# Nanobody design against a CYTH domain-containing protein

The target is a CYTH domain-containing protein from the Patescibacteria group, and the sequence used may cover just one domain of it. The binder is a 125-residue nanobody (VHH).

Target sequence: MQNEIEVRFLEINKDELLEKLKVLGADDHGEVMLEEVIIYDPELTWLKEKRFIRLRKSGENITCTYKEHRAQAVDGAHEIEFNVTDLDKACDLFEKIGLPPFRRQQKKRHTLTLGDTTIDIDTWPNIPTYVELEGPSEETLRTVAKNLGFDWGKEAVFDDAKMVIEGRYGIPVGTLRWFTFDRIE

Starting design: EVQLVESGGGLVQPGGSLRLSCAASGFTSDRYLTAWFRQAPGKEREGVSGISSITGGTYYADSVKGRFTISSDNAKNTVYLQMNSLRPEDTAVYYCARDVFDDDDSDSEFGIYYWGKGTLVTVSS

Co-folded model of the target and the binder:
Amino acid sequence: MQNEIEVRFLEINKDELLEKLKVLGADDHGEVMLEEVIIYDPELTWLKEKRFIRLRKSGENITCTYKEHRAQAVDGAHEIEFNVTDLDKACDLFEKIGLPPFRRQQKKRHTLTLGDTTIDIDTWPNIPTYVELEGPSEETLRTVAKNLGFDWGKEAVFDDAKMVIEGRYGIPVGTLRWFTFDRIE
Amino acid sequence: EVQLVESGGGLVQPGGSLRLSCAASGFTSDRYLTAWFRQAPGKEREGVSGISSITGGTYYADSVKGRFTISSDNAKNTVYLQMNSLRPEDTAVYYCARDVFDDDDSDSEFGIYYWGKGTLVTVSS
Repeated sequence: MQNEIEVRFLEINKDELLEKLKVLGADDHGEVMLEEVIIYDPELTWLKEKRFIRLRKSGENITCTYKEHRAQAVDGAHEIEFNVTDLDKACDLFEKIGLPPFRRQQKKRHTLTLGDTTIDIDTWPNIPTYVELEGPSEETLRTVAKNLGFDWGKEAVFDDAKMVIEGRYGIPVGTLRWFTFDRIE
Repeated sequence: EVQLVESGGGLVQPGGSLRLSCAASGFTSDRYLTAWFRQAPGKEREGVSGISSITGGTYYADSVKGRFTISSDNAKNTVYLQMNSLRPEDTAVYYCARDVFDDDDSDSEFGIYYWGKGTLVTVSS
């Protein structure tokens, strides 16, 4: 499989970006609310071990992901991922077996595609909207970014969402119980 | 060994002020978030404030916004929480916590690894 690369451009104007993407002929897949539930063990020992369960609802698709960081570096993944059909029932099951939900979080994602490039316009609570480009090569992404009016040298950000939200904006999401548009605590 | 040590807690009257300090030692990375949390008796731990080492960006919970100010002195490896206009509901154990950013965490969930032991703040007449 070919590796994908990604880049972010922060603090964008969504309406202006959507108009440019329309002119460029991008396929607009619309905006969804991503709903996430983060689950740790009750004693929160998983935090120190970098382990968690995440339930993510994206439109009609609901995934359950277990992740852990490994002592070994070679293969990159201690990850188990599968689909579920009902977010609340999955949370209830985990709670019944001793793994109560820890944090609820939300993000709005507006997805478009332009050729082999995926464009995700993300809005998190209290974070200015940013765009993420994901594609097969830096050359492709530089071309798309230029056509969208971004200056790669000045504006490209290669940090992940954790680094942007916590590292740039100082919001300590990892310790919040709610990171949603109507509740942050 | 990495360490976060809180100080500056104590007893204060309503309307008073306290300044909490979080002294960090043993950390090798200069890319981190330092945050204050508090836990009142019988309640869950809640986030109070955070500050980024990278940009100086700050966050405040709605319950403390306008009354509390977070700041850092990088030369002393210390983060401060200035707490003004204190109320009885601010009574809690206050914890300093630090999330250190590294490339191995890029796909991980928002977690904070390092915690201090806490310092008690009591707001009472």

The site centres on a helix-and-loop stretch of the target from K162 to R177, with strand residues such as I38, F52 and Q105 alongside. The nanobody meets it with all three CDRs and part of its framework. Numbering is sequential along each chain and follows no antibody scheme.

All structures and binding outcomes here come from prediction, not experiment. Each design is made from, and compared with, the baseline: the best design up to that point.

## Design 1: I51V, F101I, F110R

With I51V in CDR2 and F101I and F110R in CDR3, the design ranks lower than the start. No reliable pose emerges. In the baseline, I51 only grazes the target, but F101 lies against target M163 and E166, and F110 against K162, I165 and V173. Putting arginine in that partly hydrophobic spot, beside a lysine, may be costly.

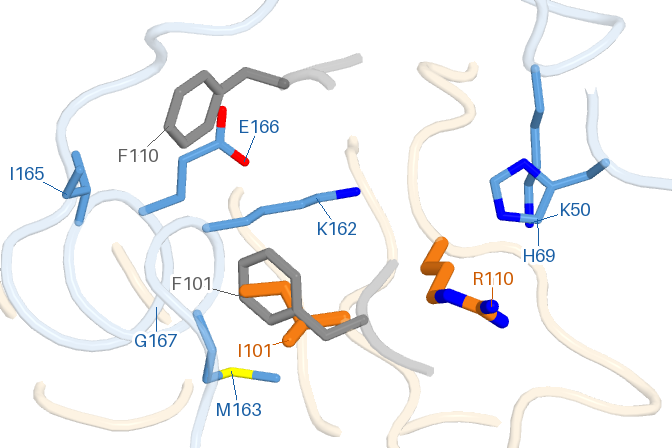
F110R and F101I laid onto the baseline pose near target K162, M163, I165 and E166, with old side chains gray, new ones orange and target residues blue. Throughout, dashed lines are the polar contacts of just the one model drawn; the text goes by what most predictions agree on, which may be fewer bonds.

## Design 2: S52K, T58E, S106G

Combining S52K and T58E in CDR2 with S106G in CDR3 underperforms in silico, leaving the binding mode uncertain. T58 and S106 are peripheral, whereas S52 hydrogen-bonds to the backbone of target G167. A long lysine may not fit where serine approaches the main chain so closely.

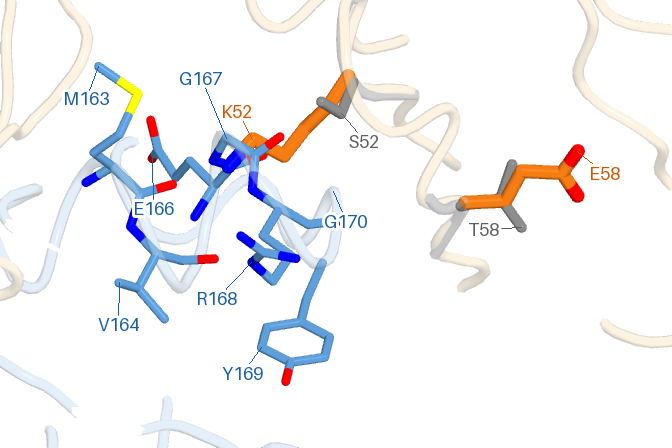
S52K and T58E laid onto the baseline pose near target G167, R168 and Y169.

## Design 3: F101Y, D107G

The CDR3 pair F101Y and D107G lowers predicted affinity, and the complex cannot be modelled with confidence. Tyrosine adds a hydroxyl to the ring resting on target K162, M163, E166 and G167. Glycine replaces an aspartate that hardly meets the target and could loosen the loop. Either may be responsible.

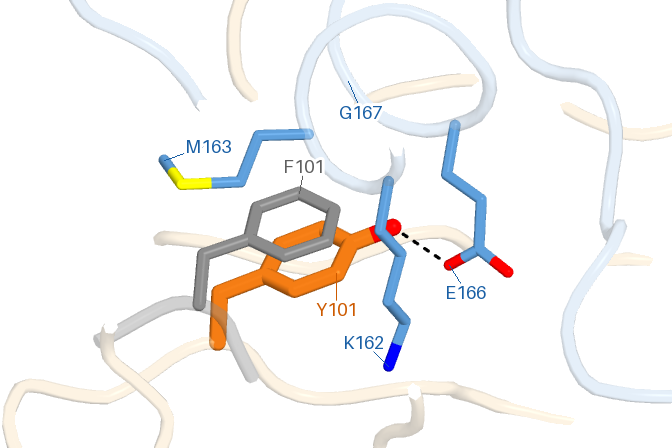
F101Y beside target K162, M163, E166 and G167.

## Design 4: L33A, D99R

The modelled interface deteriorates with L33A in CDR1 and D99R in CDR3. Alanine shortens a side chain that covers target E166, G170 and P172. Arginine gives up the salt bridge from D99 to target K162, though it also ends a like-charge encounter with E166. Without a dependable pose, the two effects cannot be separated.

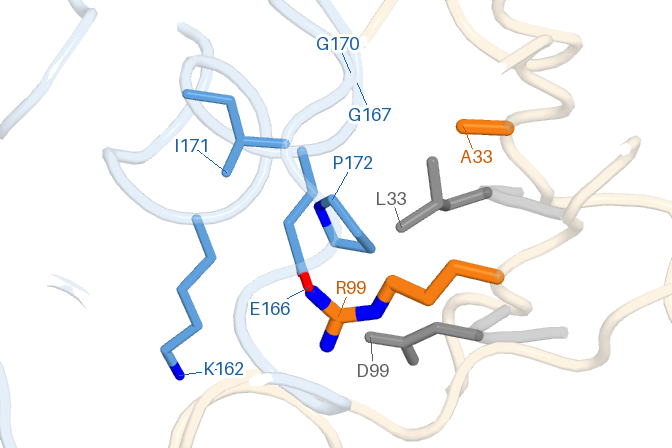
L33A and D99R near target K162, E166, G170 and P172.

## Design 5: G50P, Y59F, F110D

Together, G50P and Y59F in CDR2 and F110D in CDR3 are predicted to destabilize the complex. No convincing pose results. Proline constrains the backbone at the edge of the site, and phenylalanine keeps the ring that meets target I171, P172 and I184. Aspartate places a negative charge near target E166 and, like arginine in design 1, may leave I165 and V173 without a nonpolar partner.

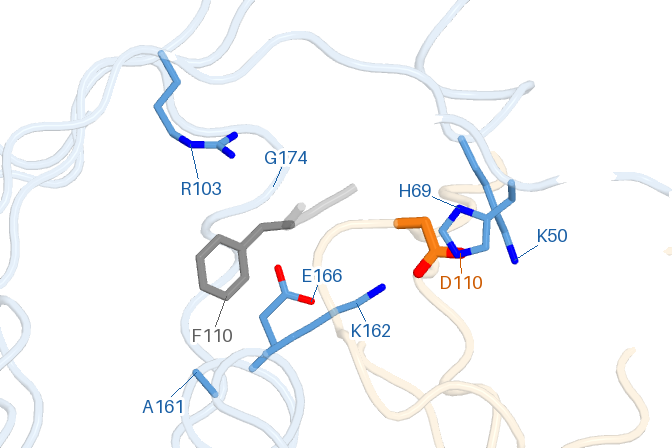
F110D laid onto the baseline pose near target K162, E166 and G174.

## Design 6: D107Y, E109L

With D107Y and E109L in CDR3, the design ranks about level with the start, which remains the baseline. Y107 now rests on target F52 and K67. E109 lay against target I38 and F52, close to the like-charged E36, and hydrogen-bonded to Q105. L109 instead reaches a largely hydrophobic patch of Q105, W124, A161, K162, I165 and V173. The new packing may be offset by the loss of the old contacts, including that of binder D105 with target K50.

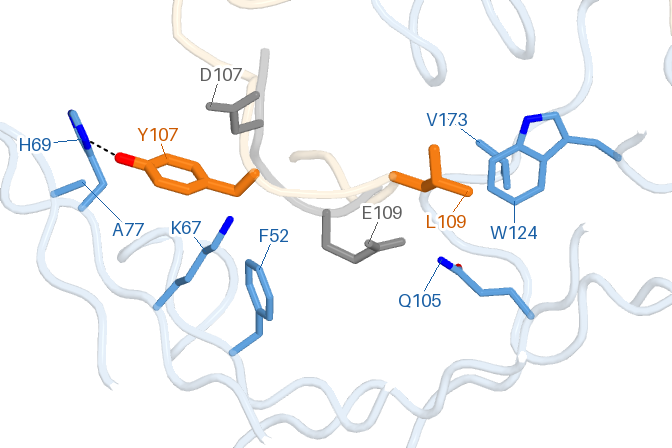
E109L and D107Y among target F52, K67, Q105, W124 and V173.

## Design 7: G50T, S106F, I112S

G50T in CDR2, with S106F and I112S in CDR3, ranks lower and gives no trustworthy pose. The original residues only brush target G170, D160 and L47, respectively, so their contacts do not explain the decline.

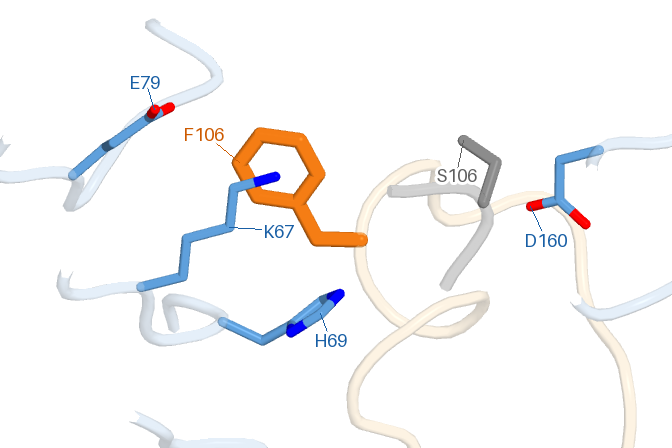
S106F laid onto the baseline pose near target K67, H69 and D160.

## Design 8: F101L, S108W

The modelled interface improves greatly with F101L and S108W in CDR3, and this design becomes the baseline. S108 scarcely reached the target. W108 lies against target Q105, W124, A161, K162, I165 and V173, and makes a backbone hydrogen bond with R103. The smaller L101 keeps contact with target M163 and E166.

Nearby, binder E109 gains a backbone hydrogen bond with target Y40, and F110 takes over from D105 against target K50. Burying a large indole in the patch that L109 reached in design 6 probably helps most, although neither change is tested alone.

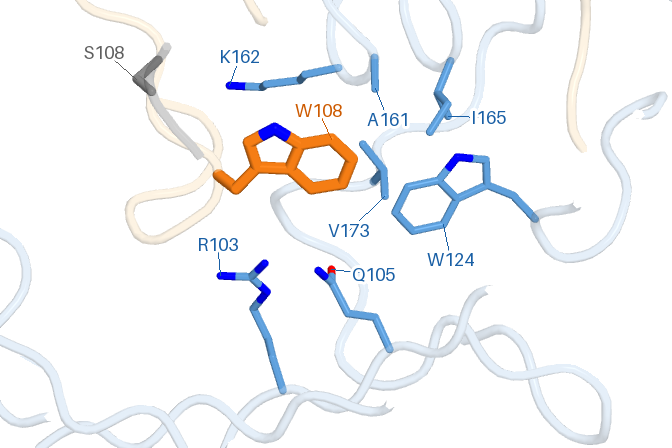
S108W, with the old binder laid onto the new pose, among target R103, Q105, W124, I165 and V173.

## Design 9: L33D, S52D, D102E

Predicted affinity is much lower with L33D in CDR1, S52D in CDR2 and D102E in CDR3. The pose becomes uncertain. D102 is marginal, but L33 covers target E166 and P172, and S52 bonds to the G167 backbone. Carboxylates at these positions would probably be poorly solvated and repelled by E166.

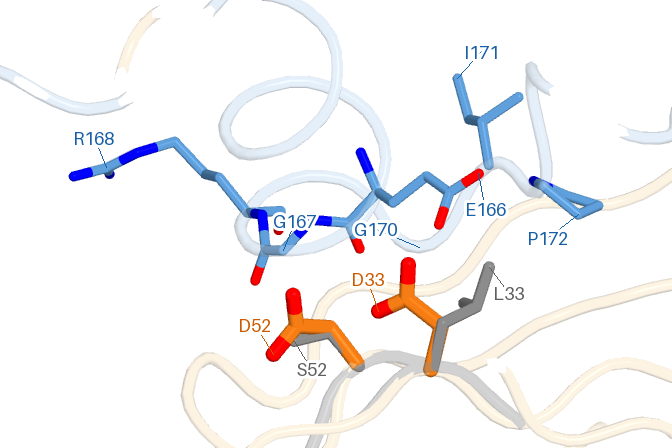
L33D and S52D laid onto the baseline pose near target E166, G167 and P172.

## Design 10: L101F, W108Y

Pairing L101F with W108Y in CDR3 underperforms in silico. The restored F101 regains contact with target G167. Y108 keeps the backbone bond with target R103 and adds hydrogen bonds to E36 and R56, but no longer covers A161, I165 or V173. This suggests that filling the hydrophobic patch matters more than adding polar bonds, though the reversal at 101 may contribute.

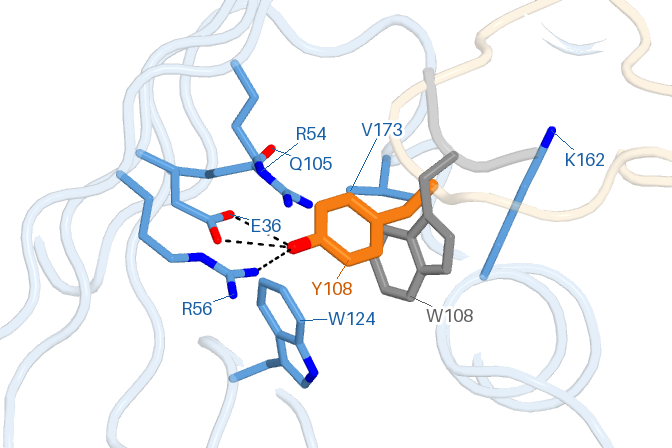
W108Y among target E36, R56, Q105, W124 and K162.

## Design 11: Y59F, D102L, D105Y

Y59F in CDR2, plus D102L and D105Y in CDR3, ranks far lower. F59 still meets target I171, P172 and I184 but loses L176, and position 102 stays peripheral. Y105 settles on target K162, while binder W108 loses K162, I165 and its backbone bond with R103. The new tyrosine may be crowding the tryptophan out of place.

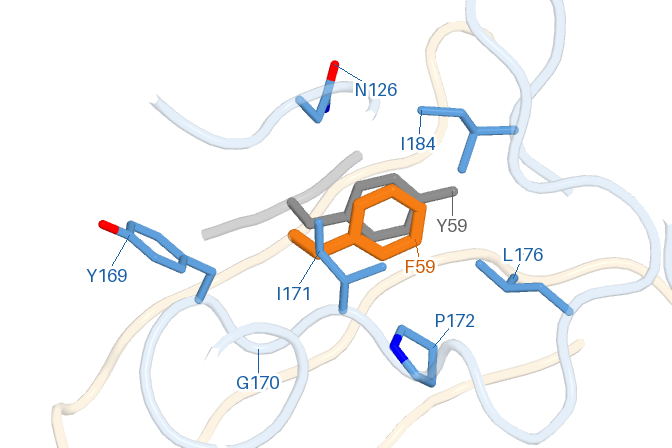
Y59F beside target I171, P172, L176 and I184.

## Design 12: Y59I, D102Y, S106T

Y59I in CDR2 with D102Y and S106T in CDR3 is predicted to destabilize the complex strongly. No pose is reliable. The CDR3 positions make only glancing contacts in the baseline, whereas Y59 spans target I171, P172, L176 and I184. A branched isoleucine may cover that surface less well than a flat ring.

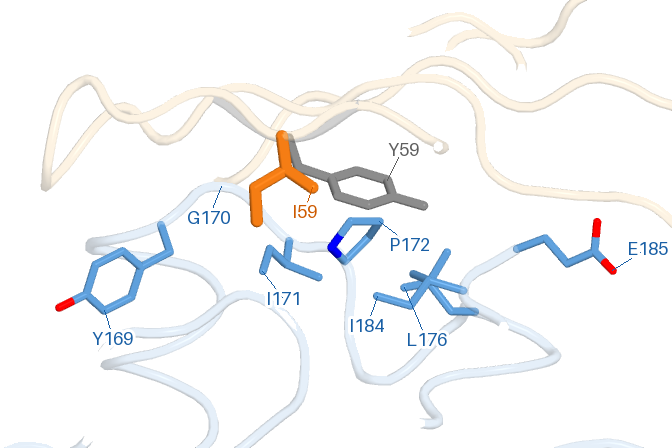
Y59I laid onto the baseline pose near target I171, P172, L176 and I184.

## Design 13: R31K, L101Y, I112G

With R31K in CDR1 and L101Y and I112G in CDR3, the modelled interface deteriorates sharply. Position 31 stays on the fringe, and Y101 adds packing on target K162 and G167 and a hydrogen bond to E166. However, G112 loses the packing and backbone bond that I112 made with target T175, and binder E109 loses a salt bridge with target R54. A more flexible CDR3 could outweigh the gains at 101.

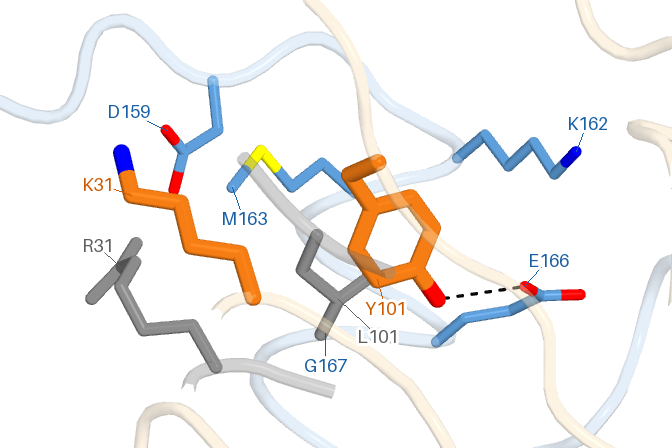
L101Y and R31K near target K162, M163, E166 and G167.

## Design 14: L33V, Y59F, G111L

L33V in CDR1, Y59F in CDR2 and G111L in CDR3 together outperform the baseline in silico and are carried forward. V33 and F59 keep the same partners as their predecessors, so the tyrosine hydroxyl appears dispensable. G111 was barely in contact, whereas L111 lies against target K162, V173 and G174.

In the binder framework, R45 gains hydrogen bonds to the backbone of target F102 and T175. Some packing is lost, including binder F37 on target P172 and binder W108 on target Q105. The added nonpolar bulk at 111 is a plausible source of the gain, but is not isolated.

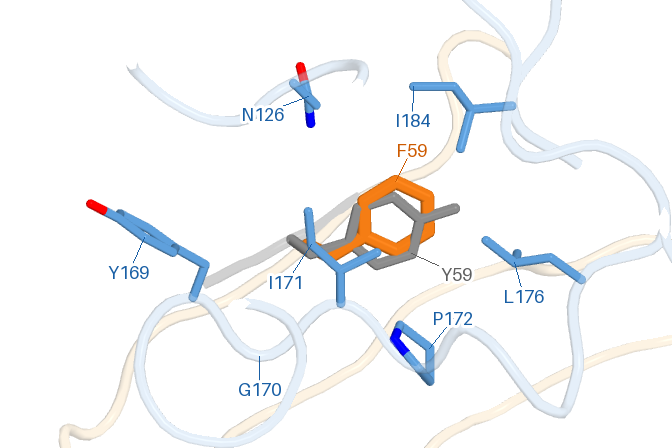
Y59F among target G170, I171, P172, L176 and I184.

## Design 15: R31M, D99R, S106D

Predicted affinity is higher with R31M in CDR1 and D99R and S106D in CDR3, making this the new baseline. D99 paired with target K162 but sat against the like-charged E166, and R99 forms a salt bridge with E166 instead. D106 adds a backbone hydrogen bond with target K162, and binder I112 now rests on target L47. M31 remains peripheral.

The charge reversal seems to suit this spot. Its different showing in design 4 may reflect the accompanying L33A or the earlier CDR3.

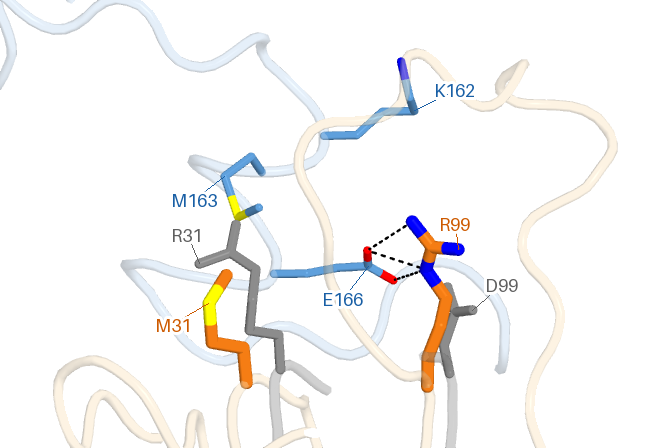
D99R and R31M near target K162, M163 and E166.

## Design 16: G50F, I54N, G57L

The CDR2 changes G50F, I54N and G57L rank far lower, with no credible pose. The two glycines skim the target around G170, and I54 lightly touches target M163 and G167. Bulky replacements for the glycines may clash with the target or distort CDR2.

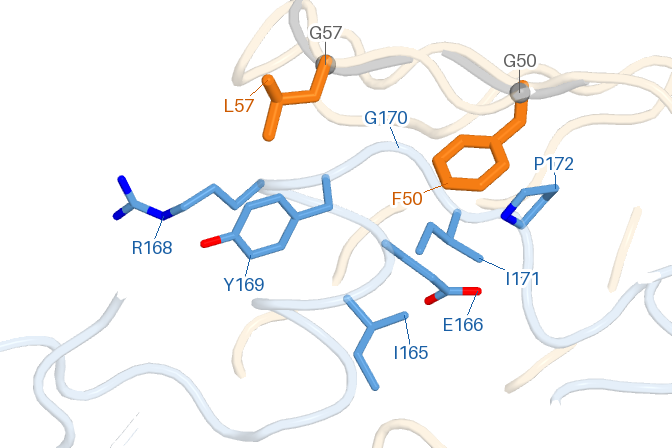
G50F and G57L laid onto the baseline pose near target R168, Y169, G170 and P172.

## Design 17: A35P, Y113H

A35P in CDR1 and Y113H in CDR3 underperform by a wide margin in silico, and the pose is again unresolved. A35 sits on target P172, and proline there may disturb the nanobody's strand. Y113 hydrogen-bonds to target E166 while covering P172, G174 and T175, and the shorter histidine may be unable to do both.

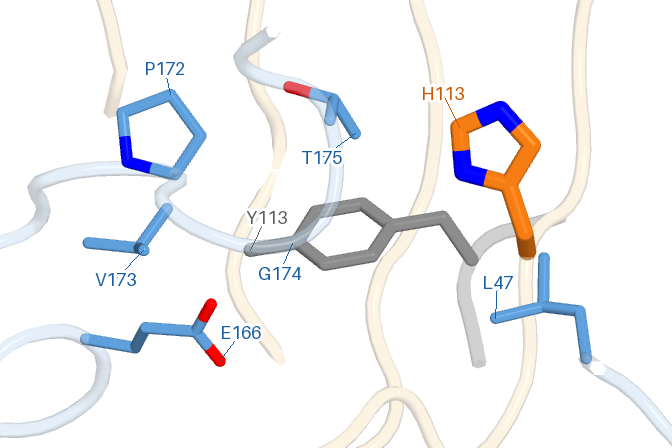
Y113H near target E166, P172, G174 and T175.

## Final design

Design 15 is the best overall, ranking far higher than the start with a confidently predicted interface. It carries R31M, L33V, Y59F, D99R, F101L, S106D, S108W and G111L.

Final sequence: EVQLVESGGGLVQPGGSLRLSCAASGFTSDMYVTAWFRQAPGKEREGVSGISSITGGTFYADSVKGRFTISSDNAKNTVYLQMNSLRPEDTAVYYCARRVLDDDDDDWEFLIYYWGKGTLVTVSS

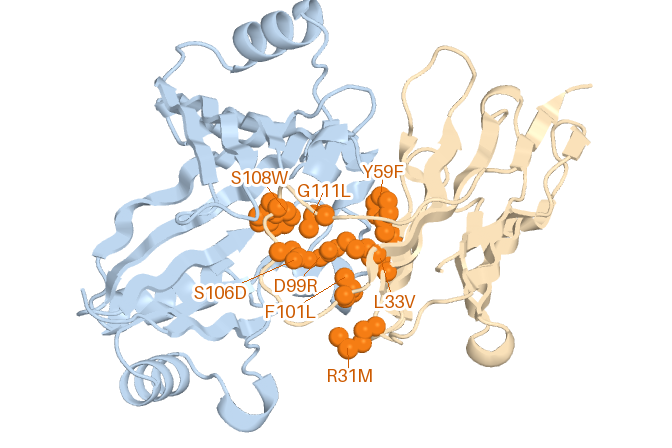
The final complex, with the target pale blue, the binder pale orange and side chains that differ from the start shown as orange spheres.

## What the predictions favor

Every design combines changes, so preferences at single positions are inferences. The predictions favor a large hydrophobic side chain at binder 108, with tryptophan filling the patch around target W124, A161, I165 and V173. Leucines at 101 and 111 add packing along the target's K162–G174 stretch. Target E166 is well matched by arginine at binder 99 and tyrosine at 113.

Around target P172, the models favor a medium aliphatic residue at binder 33, alanine at 35 and an aromatic ring at 59. Binder S52 and T55 supply small hydrogen-bonding groups for the backbone of target G167 and R168. Binder F110 and I112 pack at the edge of the site, and framework R45 bonds to target backbone.

Changes to avoid, as seen in lower-ranked designs, are charges at binder 33, 52 or 110, replacement of the glycines at 50 and 57, proline at 35, a small residue at 112, and bulk at 105 that could displace W108.